Client: The target has a phenylalanine on a short strand near the end of its chain, and several binder side chains gather around it. What am I looking at?

Consultant: A site on an AraC-type DNA-binding protein from Pedobacter, paired with a 93-residue minibinder. All the structures here are models, and every effect on binding is an estimate that no experiment has checked.

Client: The target sequence is MKTEELWFKKPRLNQAGKADLENFMQENFRLNLEVKELALLTGRSLATFKRDFEKTFRTSPKRWIQQRRLEEAFIMIKEQGKRPSEVYDELGFESFSHFSFSFKQYFGTNPSNIQSSRFIPVMLNQNK

The starting binder is SSYDLKGYSKAEIFEILVKELTNVINEVLKKYGVNPGNVYLDIEDKKLIPLFLDKEGRLIFRIEIEIDLDNVDLEKIKEELRRKLEEALEERR

The two are predicted to dock like this:
């Protein structure tokens, strides 16, 4: 573990609006920080953080972090060719079983399946 | 359907399915003027799951369609995909 390199990225505090929370969360979703710690780092009480977060993202901080980690896992497995067993730990999931279950619930399929020949990229036409 | 699937191998049927579903997806996306980032087809024995991602790789939505790869009804699958995709795009307009 590289503790100093995994330290949180200090937020740019401006008007404490929607873009503020979004930037902070996109920079720090990989870190295993408790919600109360995320609140503190954004200059908010826990209650205010949860309220502002749900207003901004329409979901809870824990649910958002899990979904964002699942989306990153998809990129790592599909685009970077990484093994699911390597990915879950790097992204902060507590176990492979929980990761696999959550991944399937979110994407509808197992993490290993997205590298299958039956998981086909669609060639999209360009639209306006 | 315009395809008679009798006599085709499973691999050929799979390729036809991918092509035809890609055409449906592109046709509907054009109709709605929508440009996702990546779209994937997860084609399993009993279900088809199209995944629609934005340009940042975030899941916008997914669709689930019951199918049977051992007995493909191409026109039924295309019709159901079109209906569900249009429904999803209407909800997001």

How do they fit together?

Consultant: That phenylalanine is the target's F119. The binder's first strand pairs with the target's backbone from R118 to V122, while its first helix covers I120 and V122. Its other strands and a loop reach a helical patch that includes the target's E71, F74, Y106 and F107. Each mutant is compared with the incumbent, the best design up to that point.

Client: What does R62Q do to the binder?

Consultant: It ranks far worse. On the binder's third strand, R62 hydrogen-bonds to the backbone of the target's Q105 and Y106 and lies against F107 and G108. With glutamine, no reliable complex is predicted. Arginine's long reach and charged tip suit backbone carbonyls at the end of a helix, and a shorter, neutral amide probably cannot stand in.

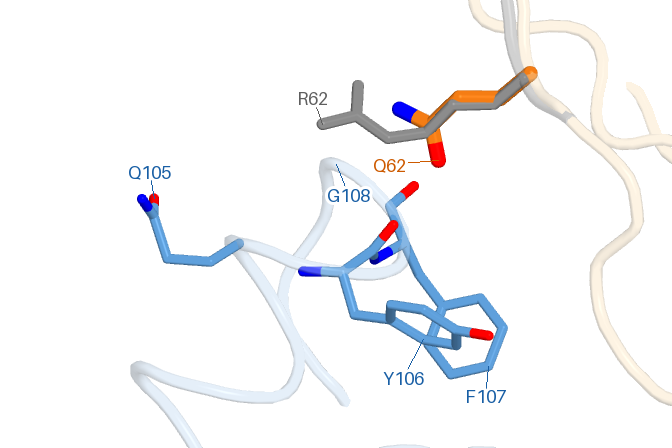
R62Q overlaid on the earlier pose near target Q105, Y106, F107 and G108, with the old side chain gray, the new one orange and target residues blue. Only one of the repeated predictions is pictured each time, with dashes for its possible hydrogen bonds; a bond that most other predictions lack is treated as absent in the text.

Client: How about L69F?

Consultant: It comes out far behind in the prediction. The binder's L69 sits in a loop and only grazes the target's R118, yet the mutant has no dependable binding pose. So faint a contact does not explain so large a loss.

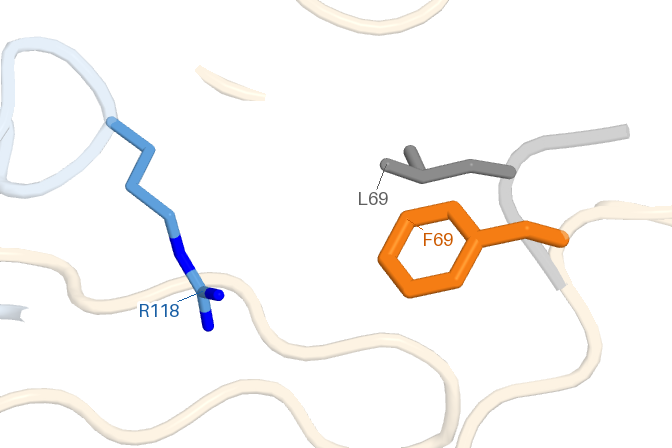
L69F beside the target's R118.

Client: And D45A?

Consultant: That ranks better and becomes the incumbent. D45, in the loop after the binder's first strand, forms a salt bridge with the target's R118. Alanine makes no lasting target contact, and the binder's P36 also loses touch with the target's L124. Lost contacts hardly account for a gain. An exposed salt bridge may earn little once its charges give up water, or the loop may prefer alanine, but both are guesses.

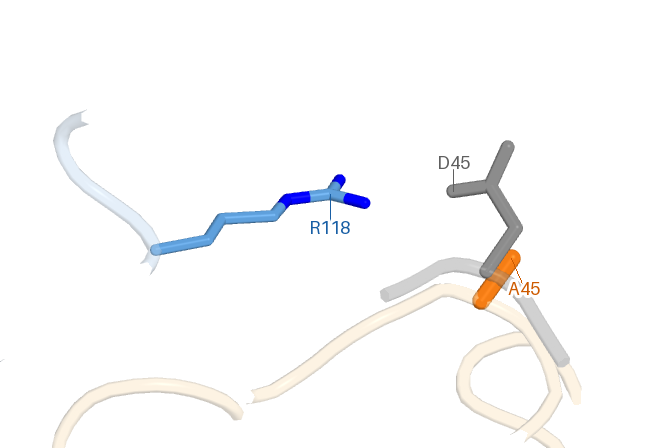
D45A with the target's R118.

Client: With A45 in place, what happens with L41F?

Consultant: Predicted affinity is far lower. L41 lies in the binder's first strand, sharing a backbone hydrogen bond with the target's I120 while its side chain rests on V122. The phenylalanine version finds no convincing pose. A rigid ring may fit poorly where leucine nestles beside the paired strands.

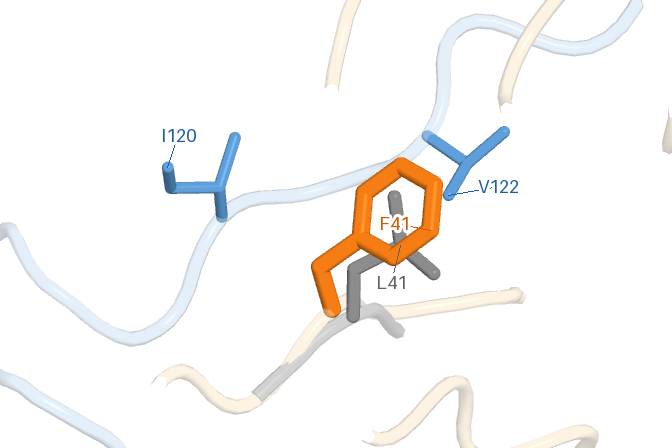
L41F near the target's I120 and V122.

Client: What about L51F?

Consultant: It underperforms badly in silico. From the binder's second strand, L51 touches the target's F107 and F119. Phenylalanine keeps both and adds T109, and the binder's N38 gains a hydrogen bond to the target's E79. However, binder I49 leaves target G108, and binder R62 loses its bond to the backbone of target Q105. The ring seems to make its own contacts at the expense of its neighbors'.

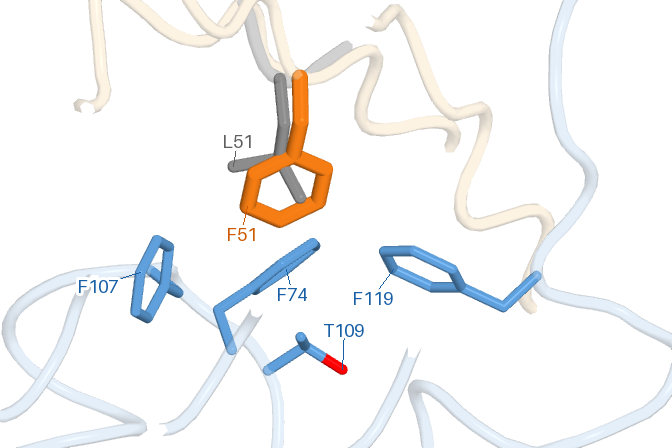
L51F among the target's F74, F107, T109 and F119.

Client: How does L69Y fare?

Consultant: It ranks worse, though by less than phenylalanine does at that position. Leucine's faint brush with the target's R118 goes, and tyrosine makes no consistent target contact, while binder P36 returns to target L124. Both rings fall behind leucine, perhaps because of how this loop fits within the binder. The interface offers no clear reason.

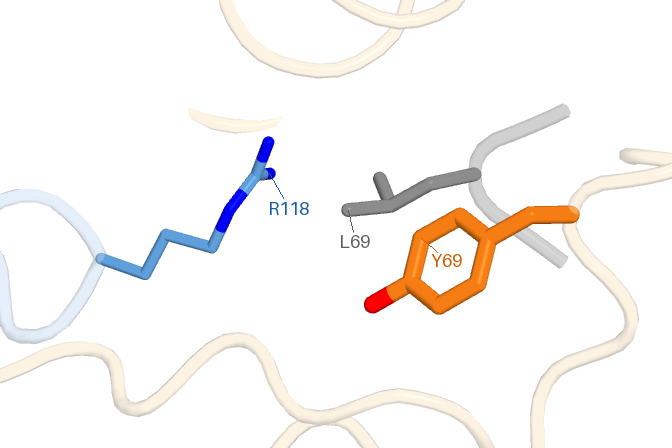
L69Y next to the target's R118.

Client: What is the prediction for R58Q?

Consultant: It is expected to hurt a great deal. In the incumbent, the binder's loop residue R58 lies against the target's E71, and with glutamine the complex cannot be modeled with confidence. A long, positive side chain plausibly suits that acidic neighbor, although the target's positive R68 is also nearby. This mutation changes both length and charge, so it does not say which matters.

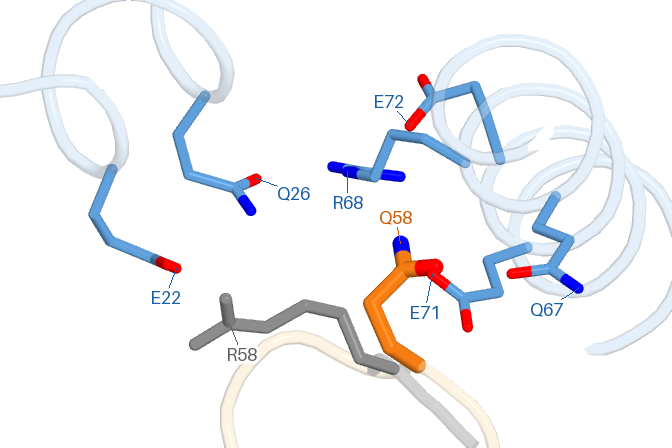
R58Q overlaid on the earlier pose, with target residues including E22, R68, E71 and E72.

Client: And next door, L59Y?

Consultant: The mutant ranks far below the incumbent. The binder's L59 hydrogen-bonds through its backbone to the target's E71 and sets its side chain against Y106 and F107. Tyrosine leaves no trustworthy pose. I would infer that this aromatic surface accepts a compact aliphatic group more readily than a long ring with a polar tip.

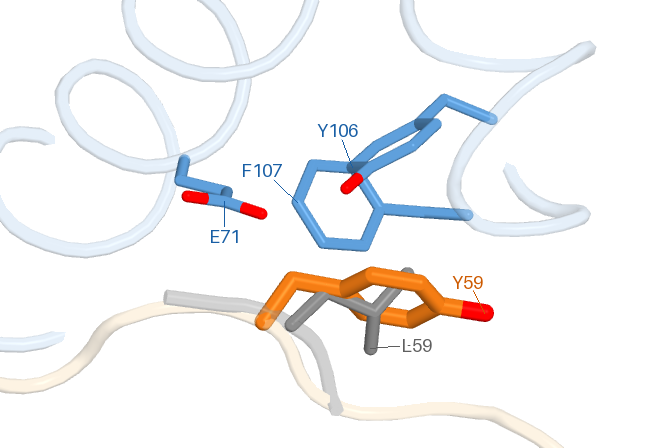
L59Y beside the target's E71, Y106 and F107.

Client: What does I25F do?

Consultant: It lowers predicted affinity sharply. I25, on the binder's first helix, meets the target's V122, as do the binder's T22, V39 and L41. With phenylalanine, the placement on the target becomes uncertain. That small valine is already well surrounded, so a ring may crowd the cluster.

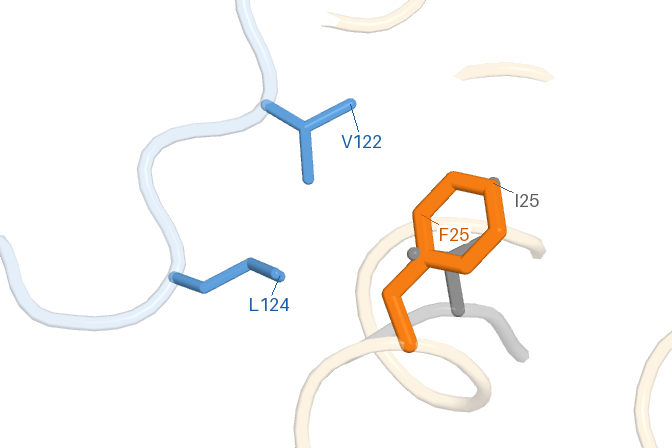
I25F near the target's V122 and L124.

Client: How does L41Y compare?

Consultant: It comes out far behind in the prediction. Leucine's backbone bond to the target's I120 and its contact with V122 give way to an unreliable model, as they do with phenylalanine. Adding a hydroxyl does not rescue the ring, which suggests that shape is the shared difficulty.

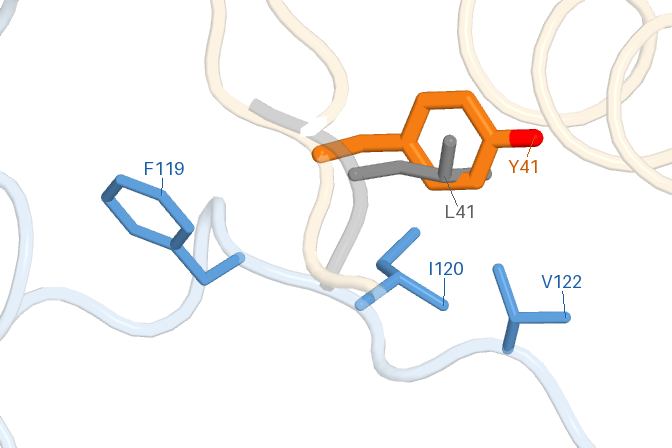
L41Y with the target's F119, I120 and V122.

Client: What about R62F?

Consultant: It ranks far worse, and no credible pose emerges. Phenylalanine could in principle lie against the target's F107, but its ring cannot donate arginine's hydrogen bonds to the backbone of Q105 and Y106. Since neither a neutral amide nor a ring substitutes, the position appears to need a long, positively charged donor.

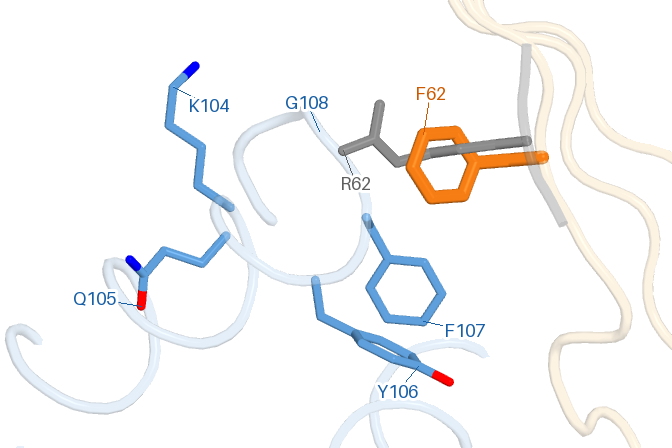
R62F alongside the target's K104, Q105, Y106, F107 and G108.

Client: And I43D?

Consultant: It underperforms by a wide margin in silico. I43 ends the binder's first strand and makes a backbone hydrogen bond with the target's R118. Aspartate might look like a partner for that arginine, but the mutant has no well-defined pose. Isoleucine favors strands and aspartate does not, so the pairing or the binder's own packing may suffer.

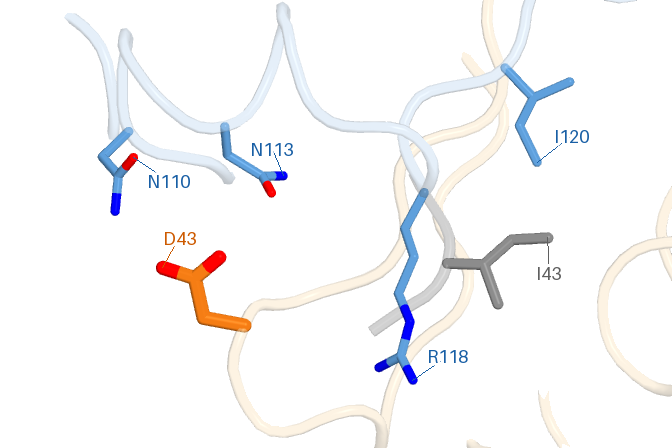
I43D overlaid on the earlier pose, near the target's N110, N113, R118 and I120.

Client: What happens with D42N?

Consultant: Predicted affinity is higher, so this is the new incumbent, carrying A45 and N42. On the binder's first strand, D42 hydrogen-bonds to the target's T109 and N113 and touches F119. Asparagine keeps those same partners, so no added contact explains the gain. A neutral amide of nearly the same shape may simply be easier to bury beside a phenylalanine, and it can donate hydrogen bonds as well as accept them.

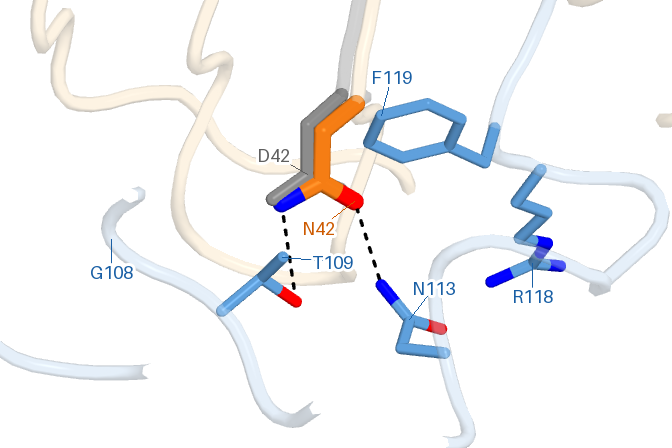
D42N among the target's G108, T109, N113, R118 and F119.

Client: How about Y40N?

Consultant: That is expected to hurt severely. Y40, also on the binder's first strand, spans the target's F74, K78, F119 and P121, linking the helical patch to the strand. With asparagine, the prediction cannot settle on a complex. A small polar group presumably leaves much of that broad, mostly nonpolar surface uncovered.

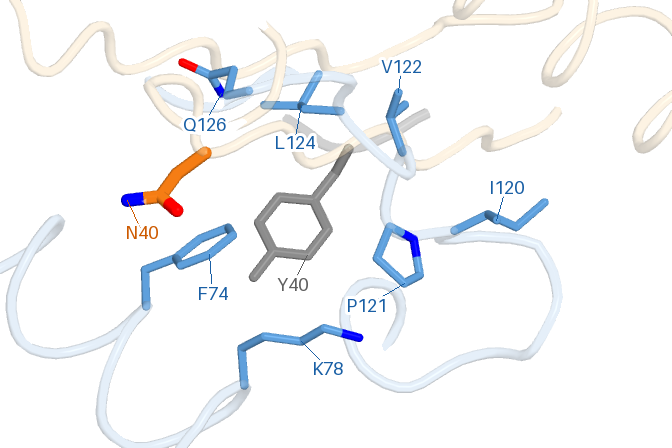
Y40N overlaid on the earlier pose, with target residues including F74, K78, I120 and P121.

Client: What does L53F do?

Consultant: It outperforms the incumbent in silico and takes its place, keeping A45 and N42. On the binder's second strand, L53 reaches only the target's F74, whereas phenylalanine reaches both F74 and F107. Elsewhere, the binder's N38 and Y40 gain hydrogen bonds to the target's E79, and binder P36 meets target L124 again. The ring seems to fill spare room between two target aromatics, and the better seating may help the more distant contacts form.

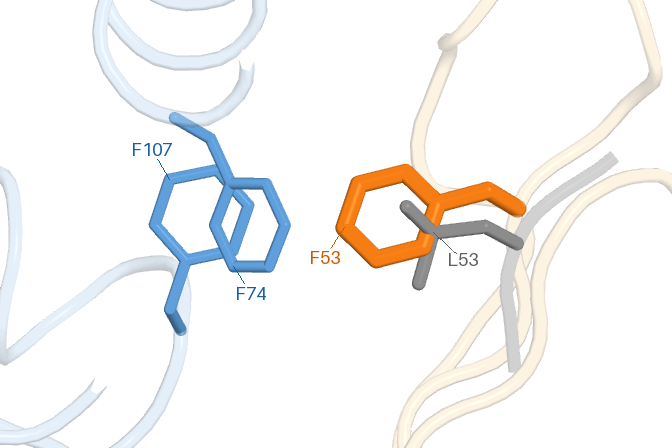
L53F with the target's F74 and F107.

Client: And L41W?

Consultant: It ranks worse. Tryptophan retains the backbone bond to the target's I120 and the contact with V122, and binder I43 gains packing against target R118 and I120. But binder F14 loses both of those residues, and binder V18 loses I120, as though the ring props the helix away. The largest ring does less harm here than phenylalanine or tyrosine, so bulk alone is not the explanation. Leucine beats all three in the predictions.

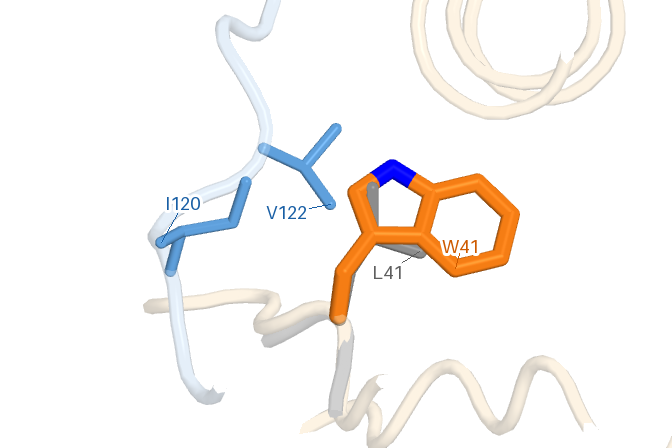
L41W beside the target's I120 and V122.

Client: What about I49M?

Consultant: Predicted affinity is essentially unchanged, and the incumbent stays. On the binder's second strand, isoleucine and methionine both rest on the target's G108. Glycine has no side chain to fit around, so either nonpolar group can probably cover it about equally well.

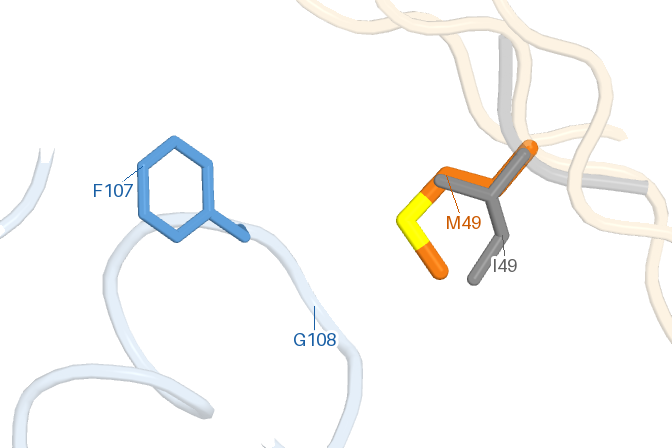
I49M near the target's F107 and G108.

Client: Which design is best overall?

Consultant: The one carrying D42N, D45A and L53F. It ranks far better than the starting binder, and its interface is modeled with confidence.

Its sequence is SSYDLKGYSKAEIFEILVKELTNVINEVLKKYGVNPGNVYLNIEAKKLIPLFFDKEGRLIFRIEIEIDLDNVDLEKIKEELRRKLEEALEERR

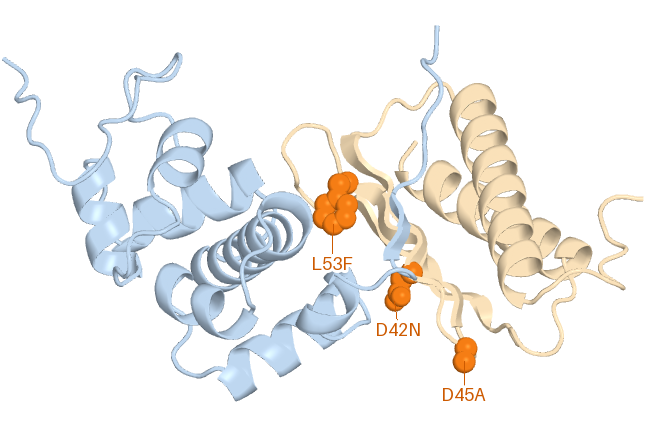
The whole final complex, with the target pale blue, the binder pale orange and the side chains that differ from the start shown as orange spheres.

Client: So what does this target want from a binder?

Consultant: The predictions favor a strand paired with the target's R118 to V122. Along that binder strand, they prefer a broad aromatic at 40, leucine at 41, a neutral amide at 42 and isoleucine over aspartate at 43. Binder I25 helps enclose the target's V122, while F14 and V18 cover its I120.

Against the target's aromatic patch of F74, Y106 and F107, the preferred binder residues are leucine at 51 and 59 and phenylalanine at 53. Arginines flank that patch, with binder R58 by the target's E71 and binder R62 bonding to the backbone of its Q105 and Y106. Binder position 49 takes isoleucine or methionine, and alanine at 45 ranks above an aspartate that pairs with the target's R118.

The models argue against replacing either arginine, shrinking Y40 to asparagine, or putting rings at binder positions 25, 41, 51, 59 or 69. Added bulk is favored only at 53, where it reaches another target ring without displacing its neighbors' contacts.